# A nanobody against a bacterial nucleotidyltransferase

The site on this bacterial nucleotidyltransferase posed a problem of mixed chemistry. Across its helices, strands and loops, leucines and isoleucines lay beside lysines and acidic residues. A binder had to cover the hydrocarbon while leaving the charges paired or exposed to water.

Target sequence: MFGLDDKEIQAIKVVLNSNNITKSIVFGSRAKGNYKKSSDVDIAIIGNERKIAYQLNEEGNLPYFFDIINLQKITNKNLLAHIDRVGKEI

Starting nanobody: EVQLVESGGGVVQPGGSLRLSCAASGFDHPVRYTYWYRQAAGIERELIASILLRVLREYVDSVKGRFTISRDNSENTMYLQMNSLRAEDTGLYYCARGDALVPDLGLQPPAENLYWGQGTLVTVSS

The predicted pose of the binder on its target:
Amino acid sequence: MFGLDDKEIQAIKVVLNSNNITKSIVFGSRAKGNYKKSSDVDIAIIGNERKIAYQLNEEGNLPYFFDIINLQKITNKNLLAHIDRVGKEI
Amino acid sequence: EVQLVESGGGVVQPGGSLRLSCAASGFDHPVRYTYWYRQAAGIERELIASILLRVLREYVDSVKGRFTISRDNSENTMYLQMNSLRAEDTGLYYCARGDALVPDLGLQPPAENLYWGQGTLVTVSS
């Protein structure tokens, strides 16, 4: 799912759960299904996006760049519409 | 001008089904949250279901497994599919929409921060 294996998905969920993030949505190419091997993993959350990004990118062992955004801080209408159209729960 | 108009209410026997609709107009972008509330006679209006965008659905225990909230991706139409209806589901059903943060279903947003429909009556009786 999302071009990630089950262990990679579980690693992401561990970081989210340990920070009490209950609302998380994958968007971008990995939600659309047109990702490349090198594509970012784009996740919108309700919570501290900088902390989650740090833990996934700097402390994690996954071979991806994680672009973590705060769903409540989005002001770009096109980005919000994109997440609405293609977003999937993780 | 933002407007929400509910429809689909009616009289149904116990065990039956209804699908409520909520037509939204006047929004210039997707709104983060859509809600369904209901109000039985003599009781405060209660939040029963929410959907964040079209993705994350939450329900109160009394309707979980029987009701499904959804949105149409192109028409700003929201739905509540109600199955296995019971007499206690009788009430006035309202849709509401807003961008206010509601971090989980146990917290209700202030009513003044939401746009509301007029309500549609559901009566479950034999």
């Amino acid at each position: 799912m999302f071009g990630l294996d089950d262990k990679e998905i579980q690693a992401i969920k561990v970081v989210l759960n340990s920070n009490n993030i209950t609302k998380s949505i994958v968007f971008g190419s990995r939600a659309k299904g047109n990702y490349k091997k090198s594509s970012d993993v784009d996740i919108a959350i309700i919570g501290n996006e900088r902390k989650i990004a740090y833990q996934l990118n700097e402390e994690g062992n996954l071979p991806y760049f994680f672009d973590i955004i705060n769903l409540q801080k989005i002001t770009n209408k096109n980005l919000l519409a994109h997440i609405d159209r293609v977003g999937k729960e993780i | 001008e933002v407007q929400l108009v509910e429809s689909g209410g009616g009289v149904v026997q116990p065990g039956g089904s209804l699908r409520l609709s909520c037509a939204a107009s006047g929004f210039d972008h997707p709104v983060r949250y859509t809600y369904w509330y209901r109000q039985a006679a003599g009781i405060e209006r209660e939040l029963i279901a929410s959907i964040l965008l079209r993705v994350l659905r939450e329900y109160v225990d009394s309707v979980k497994g029987r009701f499904t909230i959804s949105r149409d991706n192109s028409e700003n139409t929201m739905y509540l599919q109600m199955n296995s209806l019971r007499a206690e589901d009788t009430g006035l059903y309202y849709c509401a929409r807003g961008d206010a943060l509601v971090p989980d279903l146990g917290l209700q947003p202030p009513a003044e921060n939401l746009y509301w429909g007029q309500g549609t009556l559901v009566t479950v009786s034999s």

All structures and effects described here were computed, and none was confirmed by experiment. Numbering is sequential along each chain and follows no antibody scheme. Each variant was made from the running best and compared with it.

## CDR2 across the helix and strand

Following substitution of Leu53 to His, the binder was predicted to bind far less tightly. This CDR2 leucine had rested against the target's helical Ile83 and Asp84, and the variant could not be placed reliably. A polar ring probably suited that partly nonpolar surface poorly.

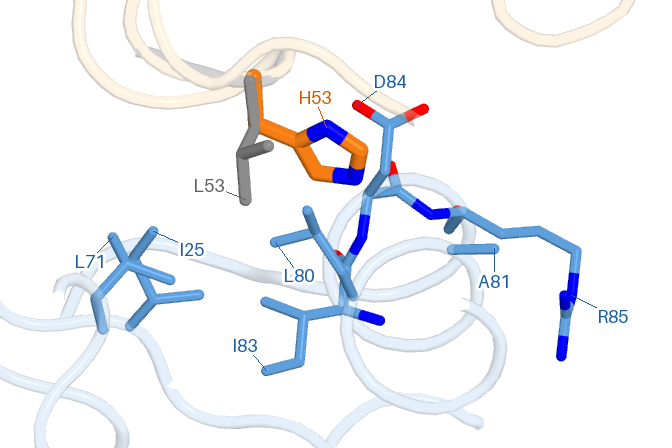
Leu53 to His, laid onto the earlier pose near target Ile83 and Asp84, with the old side chain gray, the new one orange and target residues blue. Here and below, any dashes link polar atoms that lie close in one sampled model; the discussion ignores those that don't recur across predictions.

Arg54 to Tyr lowered the modelled affinity and left the pose uncertain. The arginine had formed a salt bridge with target Asp84 and hydrogen bonds to the backbone of Asp84 and Arg85. Neutral tyrosine could not pair charges in this way, a likely reason for the loss.

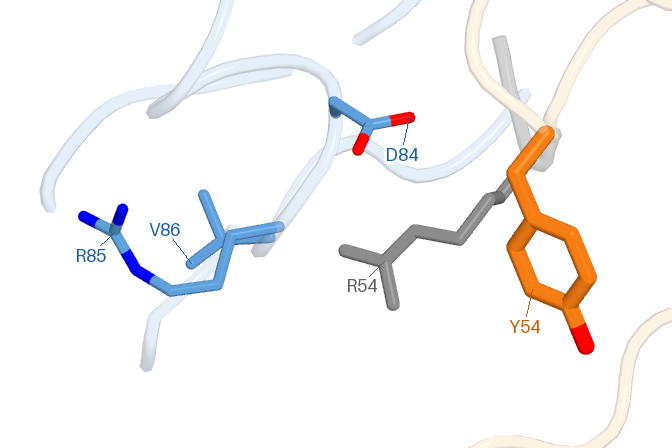
Arg54 to Tyr beside target Asp84, Arg85 and Val86.

For Leu53 to Ile, the prediction was that binding deteriorated. No dependable pose emerged. Because isoleucine is equally nonpolar but branches nearer the backbone, the fit against target Ile83 and Asp84 appeared to depend on shape too.

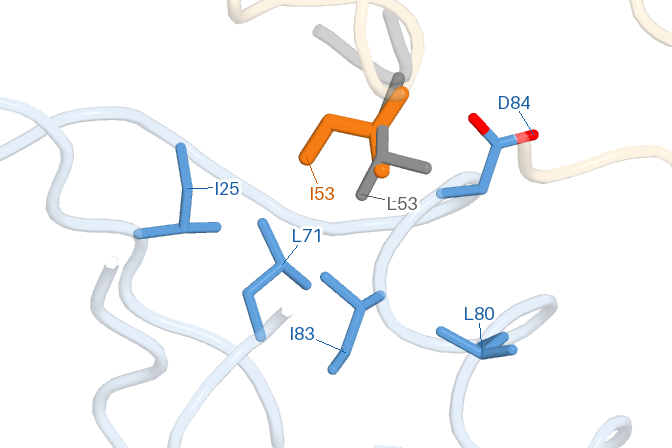
Leu53 to Ile near target Leu80, Ile83 and Asp84.

Against the running best, Leu56 to Glu was predicted to give a far poorer binder. The leucine had lain against target Lys23, Ile25 and Glu89. Although the new geometry was unresolved, a carboxylate there would plausibly repel Glu89 and match Ile25 badly.

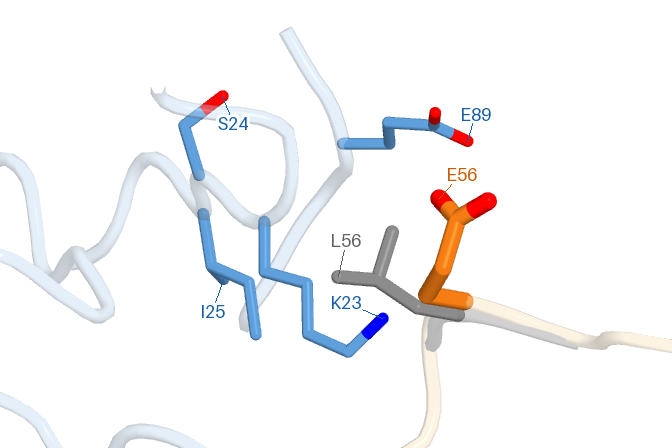
Leu56 to Glu, laid onto the earlier pose beside target Lys23, Ile25 and Glu89.

When Leu53 to Lys was introduced, the computed complex was much weaker, with no well-defined arrangement. Any attraction to target Asp84 seemed insufficient to repay the loss of leucine's fit against Ile83.

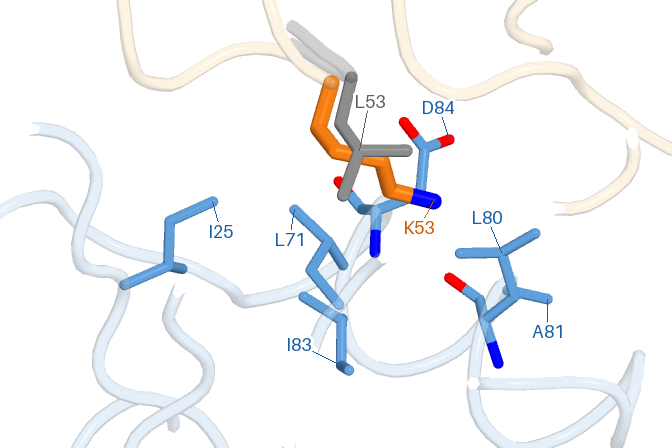
Leu53 to Lys, laid onto the earlier pose near target Ile83 and Asp84.

## CDR1 at the helix

Following His29 to Phe, the binder was expected to bind less tightly. The histidine had leaned on target Lys77, whereas phenylalanine found no lasting partner and the binder shifted. New contacts formed, including a hydrogen bond from binder Asn73 to target Asp84. They apparently did not offset the losses, among them the salt bridge from binder Asp28 to target Lys77 and the hydrogen bond from binder Arg32 to the backbone of target Leu71.

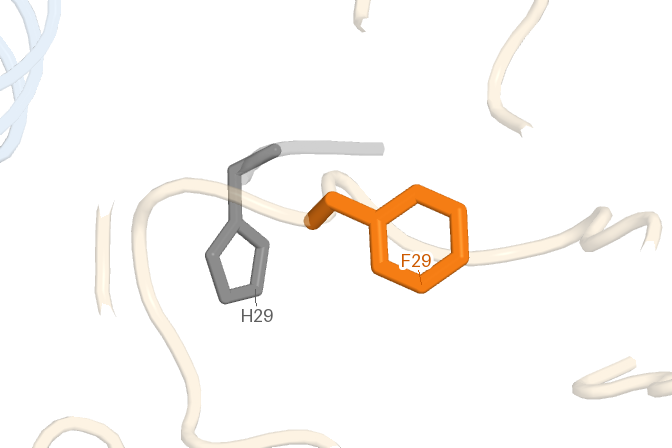
His29 to Phe, with the old binder laid onto the new pose and no target residue near enough to draw.

## CDR2 along the strand and loop

Leu56 to Asn left predicted affinity about the same and was not kept. Asparagine gave up target Ile25 but still touched Lys23 and Glu89, adding hydrogen bonds to Glu89 and the Thr22 backbone. Meanwhile binder Arg54 lost its backbone hydrogen bond to target Asp84, and binder Val55 parted from target Gly87 and Lys88. Gains and losses seemed to cancel.

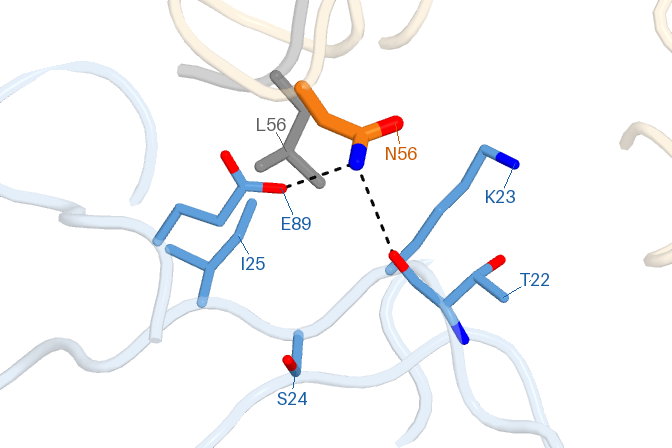
Leu56 to Asn beside target Thr22, Lys23, Ile25 and Glu89.

For Val55 to Ser, computed binding deteriorated sharply. Valine had nestled between target Ile25 and the loop from Gly87 to Glu89. The variant had no trustworthy pose, but small, polar serine presumably offered too little hydrocarbon for that space.

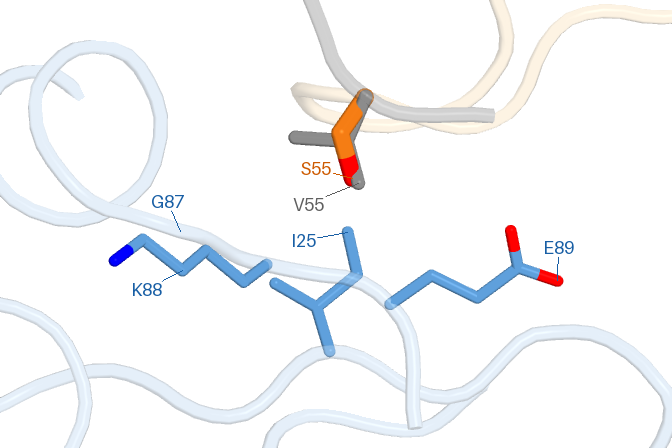
Val55 to Ser, laid onto the earlier pose by target Ile25, Gly87, Lys88 and Glu89.

Against the running best, Leu52 to Val was predicted to give a better binder, and it was carried forward. Leucine had touched target Lys23 and Leu71, while valine reached only Lys23. The contacts alone did not explain the gain.

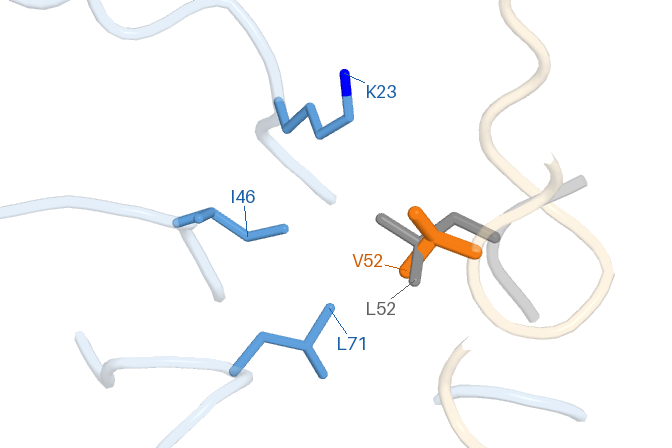
Leu52 to Val near target Lys23, Ile46 and Leu71.

## The face shared by CDR1 and CDR2

When Tyr33 to Leu was introduced into the Val52 design, the modelled complex was much weaker. This CDR1 tyrosine had only grazed target Ile46 and Gln72, and leucine held no persistent contact. Yet the pose moved, breaking binder Arg32's hydrogen bond to target Leu71 and separating binder Val52 from target Lys23. The ring may have braced its neighbors.

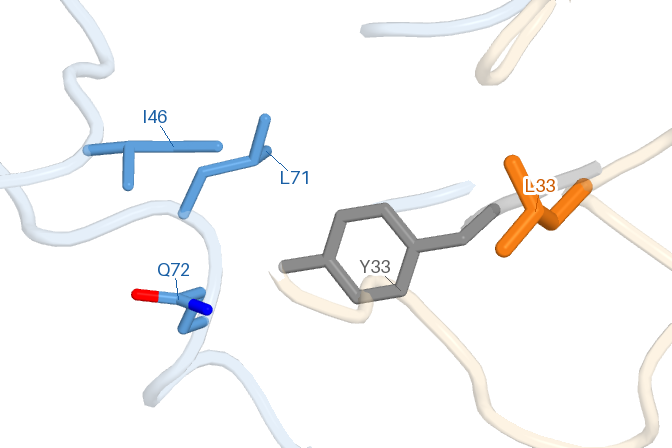
Tyr33 to Leu near target Ile46, Leu71 and Gln72.

Following Arg32 to Gln, the binder was predicted to bind far less tightly. From CDR1, arginine had hydrogen-bonded to the backbone of target Leu71 and Ile74 while lying against Leu71 and Leu80. Glutamine merely brushed Leu80 and Asp84, probably lacking the reach for those bonds. The binder shifted, bringing its Leu53 against target Leu71 but losing contacts made by its His29, Pro30 and Val52.

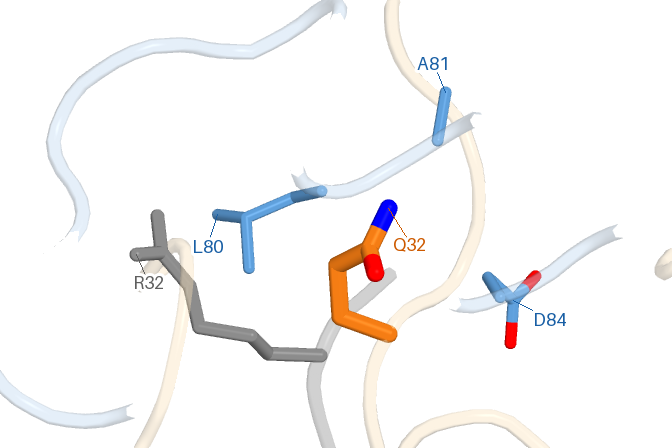
Arg32 to Gln near target Leu80, Ala81 and Asp84, with the old binder laid onto the new pose.

Leu56 to Val greatly lowered the modelled affinity and gave no reliable placement. Valine, shorter and branched nearer the backbone, perhaps could not span target Lys23, Ile25 and Glu89. Since asparagine had been tolerated here, a leucine-like outline seemed to matter more than nonpolar character alone.

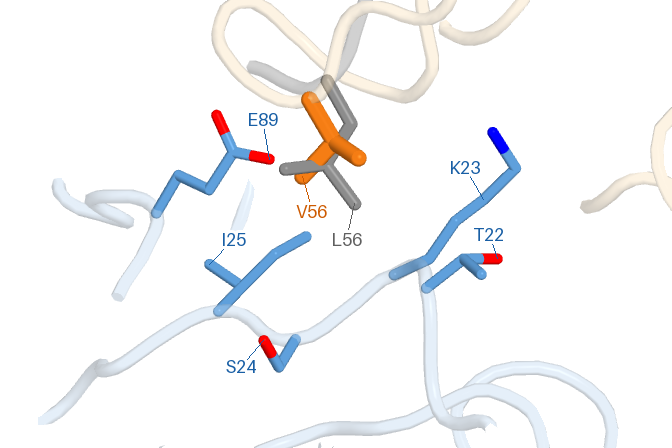
Leu56 to Val beside target Lys23, Ile25 and Glu89.

For Arg32 to Val, predicted binding deteriorated. Valine still met target Leu80 but could not supply arginine's hydrogen bonds. Elsewhere, some packing was exchanged: binder Leu101 reached target Thr75, for example, while binder Val55 left target Gly87. Keeping hold of Leu80 may explain why valine cost less than glutamine.

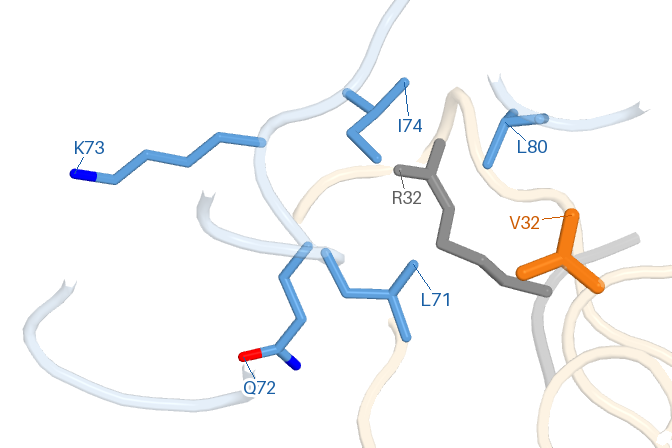
Arg32 to Val near target Leu71, Ile74 and Leu80.

Against the running best, Val55 to Tyr was predicted to give a far poorer binder. Its pose was uncertain, but the large ring probably could not fit where valine had sat between target Ile25 and the adjacent loop.

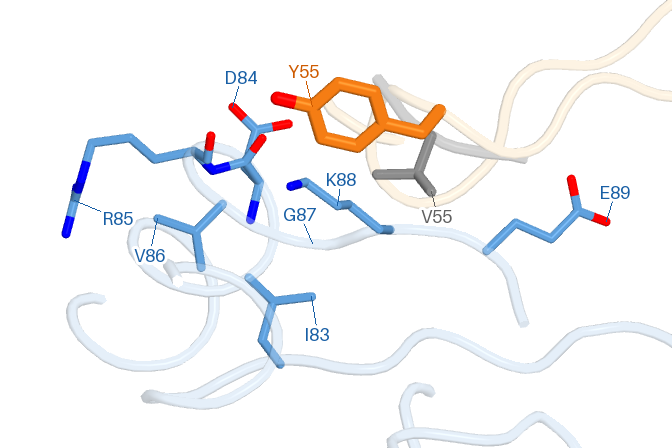
Val55 to Tyr, laid onto the earlier pose along target Ile83 through Glu89.

When Val55 to Glu was introduced, the computed complex was again much weaker and poorly defined. In valine's place, a carboxylate would have faced the target's nonpolar Ile25 and like-charged Glu89. Together with serine and tyrosine, this suggested a need for compact hydrocarbon.

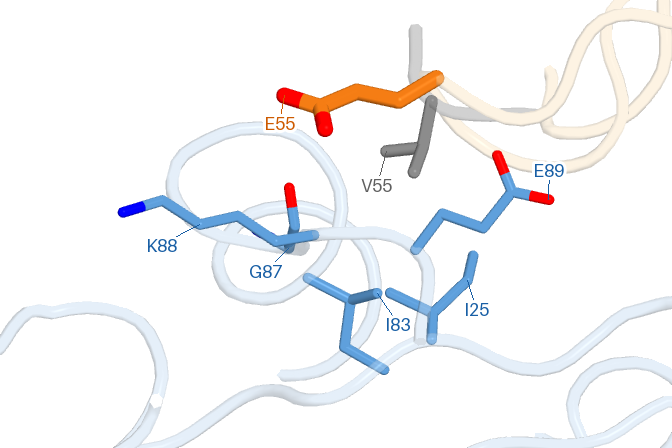
Val55 to Glu, laid onto the earlier pose by target Ile25, Lys88 and Glu89.

## CDR3 and CDR1 on the flanks

Following Val102 to Gln, the binder was expected to bind more tightly, and this variant became the running best. The CDR3 valine had only skimmed target Gln72, and glutamine made no sustained contact. Neighboring binder Leu101, however, now met target Ile46, so the benefit may have come indirectly through the loop.

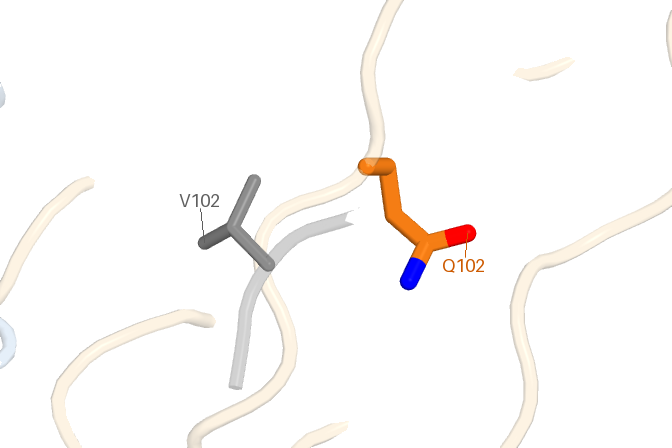
Val102 to Gln, with the old binder laid onto the new pose and no target residue near enough to draw.

Pro30 to Ile boosted the modelled affinity and was kept. Like proline, this CDR1 isoleucine lay against target Ala81 and Asp84, and binder Leu53 now also reached target Leu80. A larger nonpolar side chain or a freer backbone may have let the loops settle more closely on the helix.

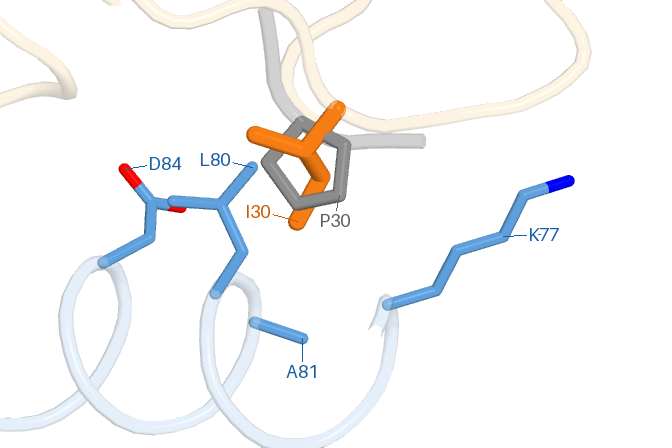
Pro30 to Ile beside target Lys77, Leu80, Ala81 and Asp84.

## The whole interface

The best design combined Leu52 to Val, Val102 to Gln and Pro30 to Ile. It was predicted to bind far better than the start, with a confidently modelled interface.

Final sequence: EVQLVESGGGVVQPGGSLRLSCAASGFDHIVRYTYWYRQAAGIERELIASIVLRVLREYVDSVKGRFTISRDNSENTMYLQMNSLRAEDTGLYYCARGDALQPDLGLQPPAENLYWGQGTLVTVSS

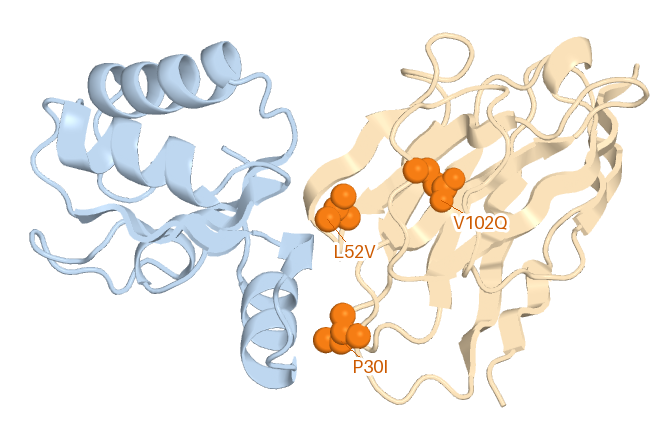
The final complex, with the target pale blue, the binder pale orange and side chains that differ from the start as orange spheres.

The predictions favored two arginine anchors on the binder: Arg32, bonded to the backbone of target Leu71 and Ile74, and Arg54, paired with target Asp84. Further salt bridges joined binder Arg71 to target Asp84 and binder Glu58 to target Lys23, though neither position was varied.

Around these anchors, the predictions favored closely fitted hydrocarbon on the binder: Ile30 and Leu53 on the helix, Val52 at the strand, Val55 between strand and loop, and Leu56 beside it, where similarly shaped asparagine also served. They also favored keeping binder His29 and Tyr33, with glutamine at 102, even though some of these had little or no direct contact. They disfavored replacing either arginine anchor, placing polar or charged groups at binder positions 53 and 55, adding bulk at 55, putting glutamate at 56, and moving the branch point toward the backbone at 53 or 56.